# Side-chain swaps in an antibody Fv against a thioredoxin family protein

Target, a thioredoxin family protein from Pseudomonadota: MASRLRLYTRKGCGLCDEMLAQAEPVAQRFGLTIDTVDIDADADLRDRYNTLIPVLVLDRTEVCHHFFDQAALERALTGMSTHG

Starting Fv, numbered sequentially along each chain: VH: QVQLVQSGGEVKKPGASVKVSCKASGYNIDVLLISWVRQAPGQGLEWMGWILLNNGRTNYEQKFQGRVTMTTDTSTGTAYMELRSLTSDDTAVYYCARDAGYDGSSYYYYGMGVWGQGTTVTVSS VL: DIQLTQSPDSLAVSLGERATINCKSSQSLTGRLSKKSYLAWYQQKPGQPPKLLIYWASDRASGVPDRFSGSGSGTDFTLTISSLQAEDVAVYYCQQFQGYKWTFGGGTKVDIK

Folding the sequences together gives this model.
Amino acid sequence: MASRLRLYTRKGCGLCDEMLAQAEPVAQRFGLTIDTVDIDADADLRDRYNTLIPVLVLDRTEVCHHFFDQAALERALTGMSTHG
Amino acid sequence: QVQLVQSGGEVKKPGASVKVSCKASGYNIDVLLISWVRQAPGQGLEWMGWILLNNGRTNYEQKFQGRVTMTTDTSTGTAYMELRSLTSDDTAVYYCARDAGYDGSSYYYYGMGVWGQGTTVTVSS
Amino acid sequence: DIQLTQSPDSLAVSLGERATINCKSSQSLTGRLSKKSYLAWYQQKPGQPPKLLIYWASDRASGVPDRFSGSGSGTDFTLTISSLQAEDVAVYYCQQFQGYKWTFGGGTKVDIK
Repeated sequence: MASRLRLYTRKGCGLCDEMLAQAEPVAQRFGLTIDTVDIDADADLRDRYNTLIPVLVLDRTEVCHHFFDQAALERALTGMSTHG
Repeated sequence: QVQLVQSGGEVKKPGASVKVSCKASGYNIDVLLISWVRQAPGQGLEWMGWILLNNGRTNYEQKFQGRVTMTTDTSTGTAYMELRSLTSDDTAVYYCARDAGYDGSSYYYYGMGVWGQGTTVTVSS
Repeated sequence: DIQLTQSPDSLAVSLGERATINCKSSQSLTGRLSKKSYLAWYQQKPGQPPKLLIYWASDRASGVPDRFSGSGSGTDFTLTISSLQAEDVAVYYCQQFQGYKWTFGGGTKVDIK
């Protein structure tokens, strides 16, 4: 199945909106969209991510949290192509 | 009740540095964003930057980049702001403030809900 | 950088009358995901630290009287004190918290006429 890029978020999170805005053009260059996930809709997600949001995850691996890291995303996406 | 207690006022000469402490009590520092804000006499509020207490990551206003260092001691719940190369323009009250977003279980970024009492720094020759 | 312009710089309002303070942002403060406006209002009395009144443009912080209300979206925001009380004499600041860098407006001093 195709790789899945997720952004774990919370309503009213300004850092979350900023990470999405910076990550989308990078993801688009690799043919991916970013799925946003509200951590408050699931107690397990809230327990895991409550202090870490925003968290950008490619499949099961964290790319970055709190601040967008373009180099980290590009490395992860390039590694996906190599393994794909 | 959540409180932020700052170190006492200081008088400095131009060219010196100042380090202001901000001790948090009554909350979990793992989720805290601490902002530093200053106010010169008769002037408005000026945001200097913030620090995440759980990992020490910072973001500074460009005007202070290179002159400010914000740090944390998570074992004591204390944040620090050091401003170097002081001039008379740095005379101000310096506040720390906690992001309003932590309610004991959930974290949100929506403003500065808890403020320290302020630390007056006077820079004079 | 996002600039915030408050108006007026000062106003005098009779006790029990409405006070209106405006804040204009150089760019939209609307969150793409949340649709929330990333704007807060603070009250500061002499010799005291600021106190948070309003967040997300219109939500009152805990313990803030309902005579304080915030409105607006995008770039234009308003703080209204519906019936000015003596204890409301203060300087009021708007503040944006969009993205990684934050800014305050220049402040509006409210006095009793």

All structures and changes in binding described here are computed, not measured.

## Trial 1: light-chain G31K

Light-chain G31K, in CDR-L1, is expected to give a stronger binder than the starting design. The glycine only grazes target D17, whereas lysine packs against it and forms a salt bridge with target E18. A positive charge plausibly suits this acidic stretch of helix.

The pose also shifts, so the salt bridge may not be the whole explanation. Light-chain S34 gains hydrogen bonding to target D17, while heavy-chain S105 and Y107 lose backbone hydrogen bonds to target N50 and R10, respectively. This variant becomes the baseline.

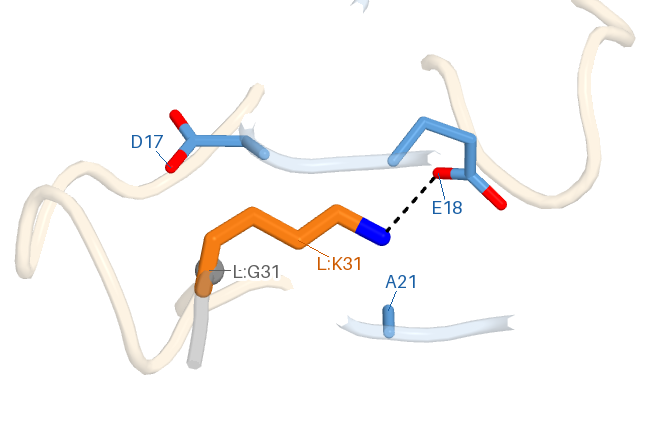
Light-chain G31K near target D17, E18 and A21, with the old binder laid onto the new pose, the old side chain gray, the new one orange and target residues blue. Each close-up shows one of several predicted models, with close polar atoms joined by dashes; the text counts only contacts that most of the models share.

## Trial 2: heavy-chain L33Q + S106P + light-chain Y100T

With heavy-chain L33Q + S106P + light-chain Y100T, the Fv is expected to be a much weaker binder. In the baseline, both heavy-chain residues are peripheral, but light-chain Y100 in CDR-L3 packs against target L15, E18, F67 and F68 and hydrogen-bonds to the F68 backbone. Threonine is probably too short to do the same, and proline could distort CDR-H3. The variant has no reliable pose that would help separate these effects, and the baseline stays.

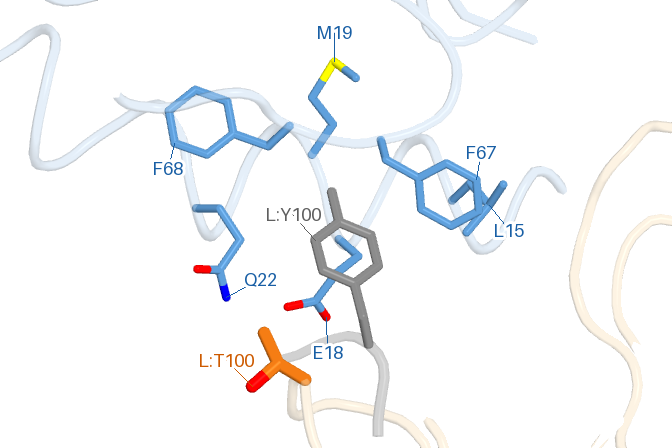
Light-chain Y100T, laid onto the earlier pose, with target L15, E18, M19, Q22, F67 and F68.

## Trial 3: light-chain Q98Y

A much weaker binder is expected from light-chain Q98Y, which is dropped. The CDR-L3 glutamine makes only glancing contact with target E18, and the variant cannot be placed confidently on the target. So small a contact does not explain the loss, although a bulky ring might disturb the loop that carries light-chain Y100.

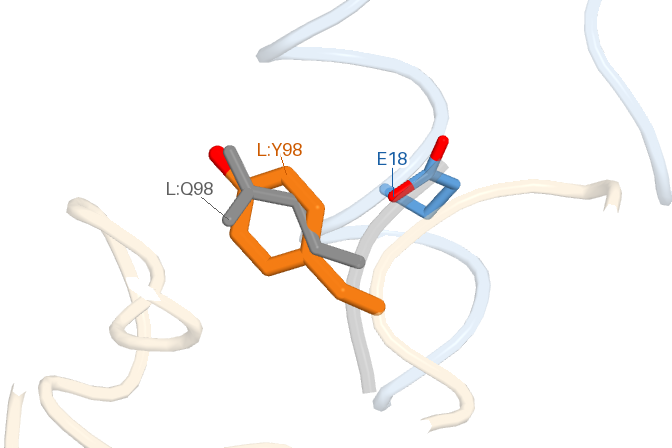
Light-chain Q98Y beside target E18.

## Trial 4: heavy-chain Y108V

Heavy-chain Y108V is expected to make the Fv a much weaker binder. The CDR-H3 tyrosine packs on target G12, in the loop leading into the acidic helix. Glycine leaves the backbone exposed, a surface that a flat ring may cover better than a short, branched valine. No dependable pose emerges for the variant, and tyrosine is kept.

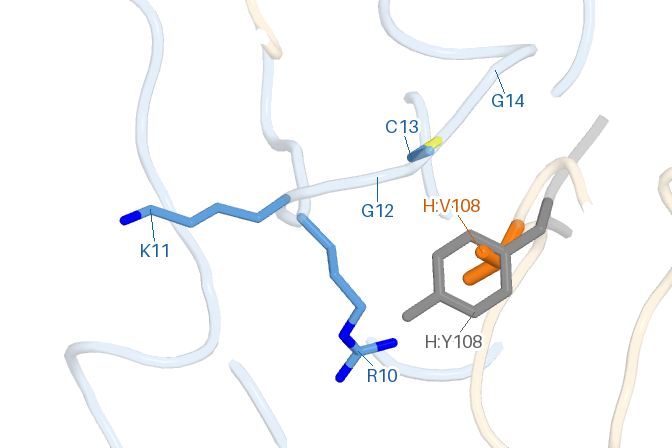
Heavy-chain Y108V with the target stretch from R10 to G14.

## Trial 5: heavy-chain L52N + light-chain Y100M

The pair heavy-chain L52N + light-chain Y100M is expected to yield a much weaker binder and is set aside. Heavy-chain L52, in CDR-H2, only brushes target F67. Methionine at light-chain 100 remains hydrophobic but lacks the ring and the hydroxyl that can bond to the target F68 backbone. That is a plausible cost, though the pose is uncertain and neither swap is tested alone.

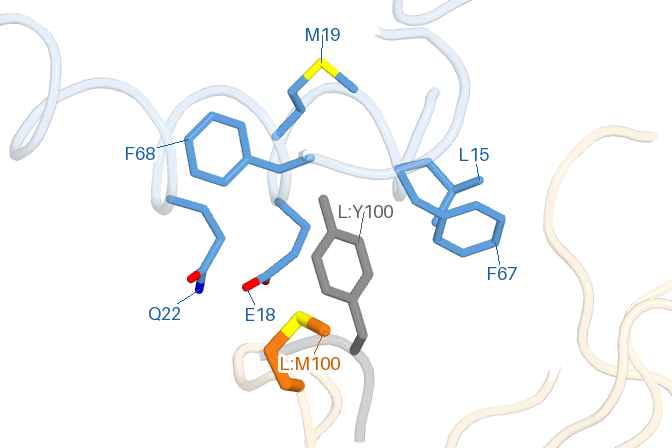
Light-chain Y100M, superposed on the earlier pose, with target L15, E18, M19, Q22, F67 and F68.

## Trial 6: heavy-chain Y108G

The heavy-chain Y108G variant is expected to be a weaker binder. Packing on target G12 disappears, leaving only slight contact with target G14, and light-chain L33 loses its packing on target T9. Like the valine result, this suggests that the ring is useful, though the contacts do not show why glycine costs less. The baseline is unchanged.

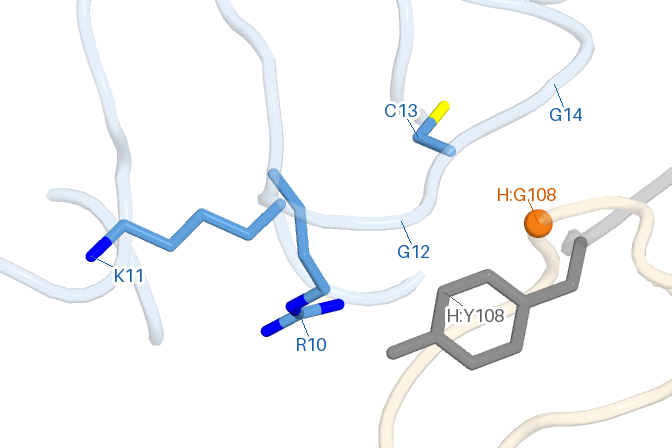
Heavy-chain Y108G alongside target R10, K11, G12, C13 and G14.

## Trial 7: light-chain L33V + Y100L

Light-chain L33V + Y100L is expected to produce a much weaker binder. In the baseline, light-chain L33 in CDR-L1 lies against target T9, C16, D17, L20 and T36, a patch that valine may be too short to span. Leucine at light-chain 100 has no hydroxyl to offer the target F68 backbone. Without a trustworthy pose, either swap could be responsible, and both are discarded.

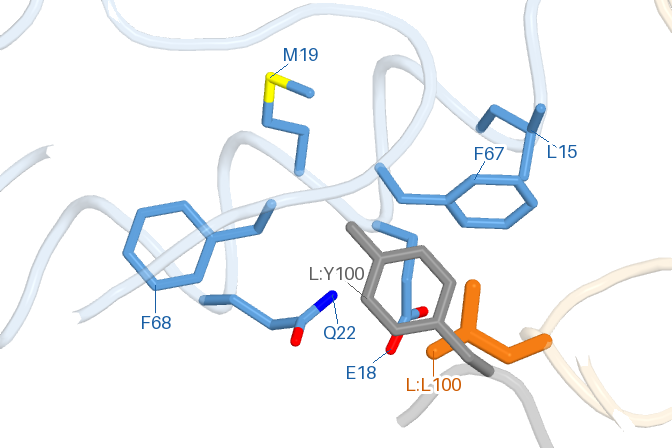
Light-chain Y100L among target L15, E18, M19, Q22, F67 and F68.

## Trial 8: light-chain Q98R

With light-chain Q98R, a much weaker binder is expected. Arginine might seem a good partner for target E18, which the glutamine scarcely reaches, but the variant yields no convincing pose. Since tyrosine fares similarly, the position may tolerate larger side chains poorly whatever their charge. Glutamine stays.

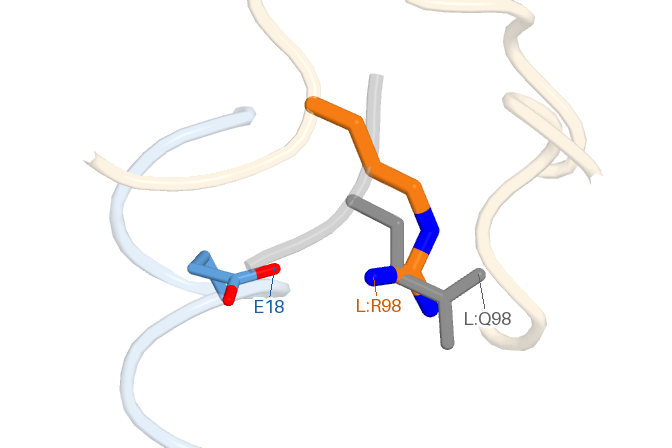
Light-chain Q98R next to target E18.

## Trial 9: heavy-chain L52Y + light-chain F97I + Y100N

Combining heavy-chain L52Y + light-chain F97I + Y100N is expected to give a much weaker binder. The swaps add bulk at a marginal contact with target F67 and remove both CDR-L3 rings that pack on target E18. Asparagine can hydrogen-bond but probably lacks tyrosine's reach. The pose is unresolved, no single swap can be blamed, and none is kept.

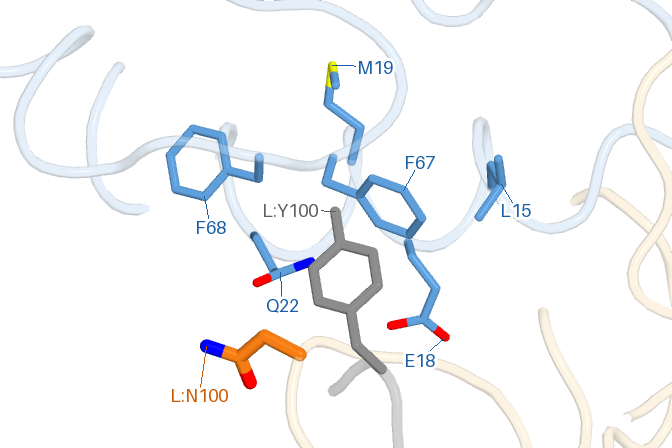
Light-chain Y100N with target L15, E18, M19, Q22, F67 and F68.

## Trial 10: heavy-chain S106T + Y107I

Heavy-chain S106T + Y107I is expected to make a stronger binder. Serine only skims target R10, N50 and I53, whereas threonine hydrogen-bonds to R10 and packs on C13. Isoleucine keeps the tyrosine's packing on target L15, and its backbone now bonds to that of target G14. CDR-H3 may thus sit more snugly at the start of the helix, although the credit cannot be divided. Both swaps enter the baseline.

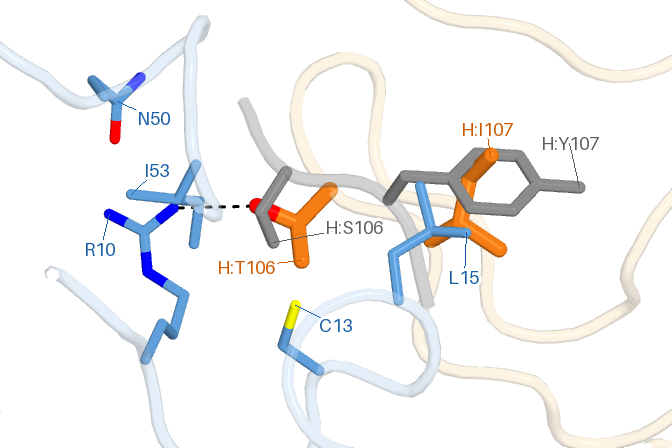
Heavy-chain S106T + Y107I with target R10, C13, L15, N50 and I53.

## Trial 11: heavy-chain Y109L

A stronger binder is expected from heavy-chain Y109L, which joins the baseline. The CDR-H3 tyrosine packs on target G14, and leucine keeps that contact while also engaging target L15. A compact aliphatic side chain appears to fit this nonpolar end of the helix better than the ring does.

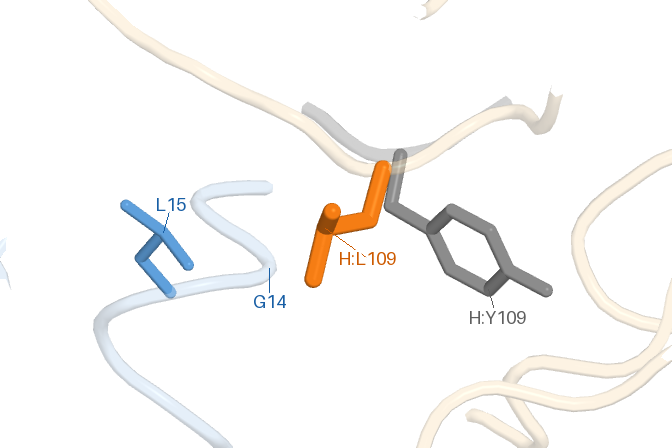
Heavy-chain Y109L beside target G14 and L15.

## Trial 12: light-chain Y38F + Y100W

The Fv carrying light-chain Y38F + Y100W is expected to be a much weaker binder. Phenylalanine at CDR-L1 position 38 still packs on target G14 but gives up both packing and hydrogen bonding with D17. Tryptophan keeps much of the tyrosine's packing and gains hydrogen bonds to target E18 and Q22, yet loses F68 altogether.

Elsewhere, the CDR-L1 backbone gains bonds to target D17, while heavy-chain I107 loses its backbone bond to target G14. The new contacts apparently fail to replace those of the tyrosine hydroxyls, though the swaps are not separated. Neither is retained.

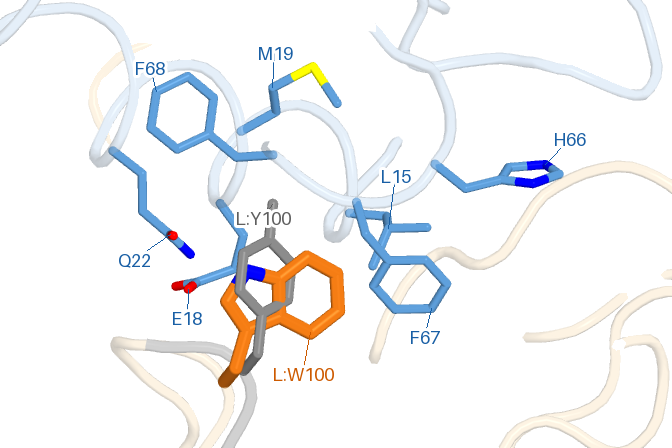
Light-chain Y100W with target L15, E18, M19, Q22, H66, F67 and F68.

## Trial 13: heavy-chain Y108G + G111D

Heavy-chain Y108G + G111D is expected to give a much weaker binder, so the baseline holds. Removing the ring forfeits packing on target G12 and C13, and heavy-chain 111 makes no stable target contact as either residue. Heavy-chain T106 also loses target C13, and heavy-chain I107 loses its backbone bonds to target G14 and L15, suggesting that CDR-H3 is unseated. The aspartate may add to the cost seen for Y108G alone, but that trial uses an earlier baseline.

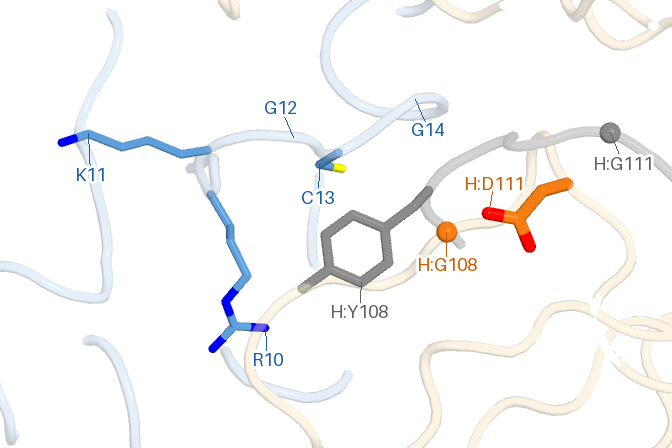
Heavy-chain Y108G + G111D with the target stretch from R10 to G14.

## Trial 14: heavy-chain R57Y + T106D + light-chain Q98H

A much weaker binder is expected with heavy-chain R57Y + T106D + light-chain Q98H. Aspartate forms a salt bridge with target R10 but loses threonine's packing on C13. Tyrosine in CDR-H2 fails to keep arginine's contact with target F67, and histidine, like glutamine, hardly meets target E18. Heavy-chain I107 gains packing on target I53, while heavy-chain S105 loses its hydrogen bond to target N50. The salt bridge does not rescue this combination, and all three swaps are dropped.

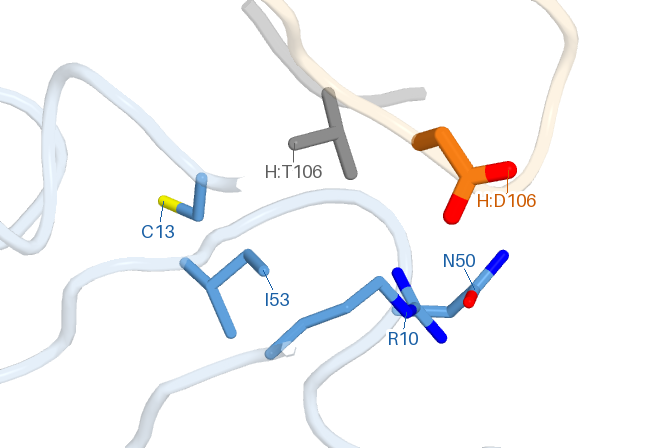
Heavy-chain T106D with target R10, C13, N50 and I53.

## Trial 15: light-chain L33Y

Light-chain L33Y is expected to leave the Fv about as strong a binder as the baseline. Leucine packs on target T9, L20 and T36, and tyrosine keeps only L20. Light-chain S34 loses its backbone bond to target D17, while heavy-chain S105 gains packing on target N50. The ring seems tolerated without net benefit, and the baseline keeps leucine.

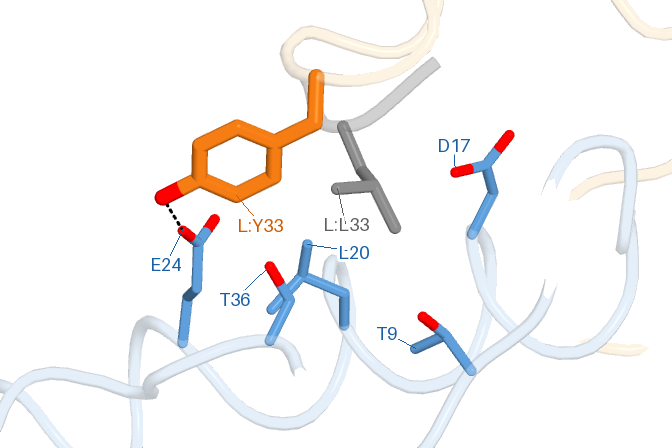
Light-chain L33Y with target T9, D17, L20, E24 and T36.

## Trial 16: heavy-chain V31N + I107Y + light-chain L33Y

Together, heavy-chain V31N + I107Y + light-chain L33Y are expected to make a stronger binder and are carried forward. Heavy-chain 31, in CDR-H1, has no lasting target contact before or after. The restored heavy-chain Y107 keeps the backbone bonds to target G14 and L15, which therefore do not require isoleucine, and extends its packing from L15 to H66. Light-chain Y33 gives up target T9 but packs on L20 and T36 and hydrogen-bonds to T36.

Heavy-chain L33 gains packing on target F67, and heavy-chain S105 trades its hydrogen bond to target N50 for packing on N50 and T51. Light-chain S34 again loses its backbone bond to target D17. Because L33Y alone is neutral, the gain probably involves the heavy-chain swaps or the combination.

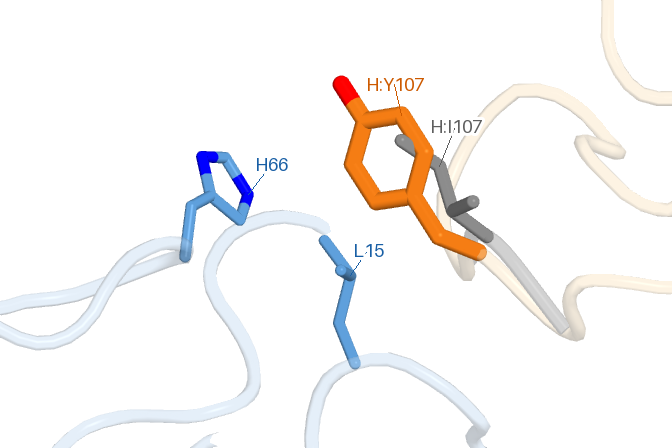
Heavy-chain I107Y beside target L15 and H66.

## The resulting design

The best design is that of trial 16, which has a confidently modelled interface and is expected to be a much stronger binder than the start. It differs from the start by heavy-chain V31N + S106T + Y109L and light-chain G31K + L33Y.

Its sequence is: VH: QVQLVQSGGEVKKPGASVKVSCKASGYNIDNLLISWVRQAPGQGLEWMGWILLNNGRTNYEQKFQGRVTMTTDTSTGTAYMELRSLTSDDTAVYYCARDAGYDGSTYYLYGMGVWGQGTTVTVSS VL: DIQLTQSPDSLAVSLGERATINCKSSQSLTKRYSKKSYLAWYQQKPGQPPKLLIYWASDRASGVPDRFSGSGSGTDFTLTISSLQAEDVAVYYCQQFQGYKWTFGGGTKVDIK

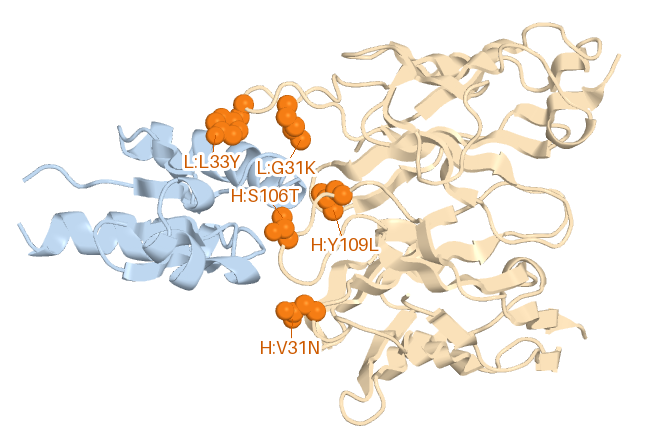
The whole final complex, with the target pale blue, the binder pale orange and side chains that differ from the start as orange spheres.

## What the target wants from a binder

Along target R10 to L15, the predictions favor a closely seated CDR-H3. Heavy-chain 106 suits a small hydroxyl-bearing residue that meets target R10 and C13, and heavy-chain 107 supplies backbone bonds and hydrophobic packing at target G14 and L15. Heavy-chain 108 favors a ring over target G12, and heavy-chain 109 favors leucine against target L15.

At acidic target D17 and E18, the favored partners are lysine at light-chain 31 and hydroxyls at light-chain 34 and 38. Light-chain 33 accepts leucine or tyrosine against target L20 and T36. Heavy-chain L33, W50 and R57 pack on target F67, while light-chain Y100 spans target L15, E18, F67 and F68 and bonds to the F68 backbone. Every variant replacing that tyrosine is predicted to bind much more weakly, although each carries other swaps.

The predictions argue against removing the ring at heavy-chain 108, enlarging light-chain Q98, or giving up established packing and hydrogen bonds for new polar contacts.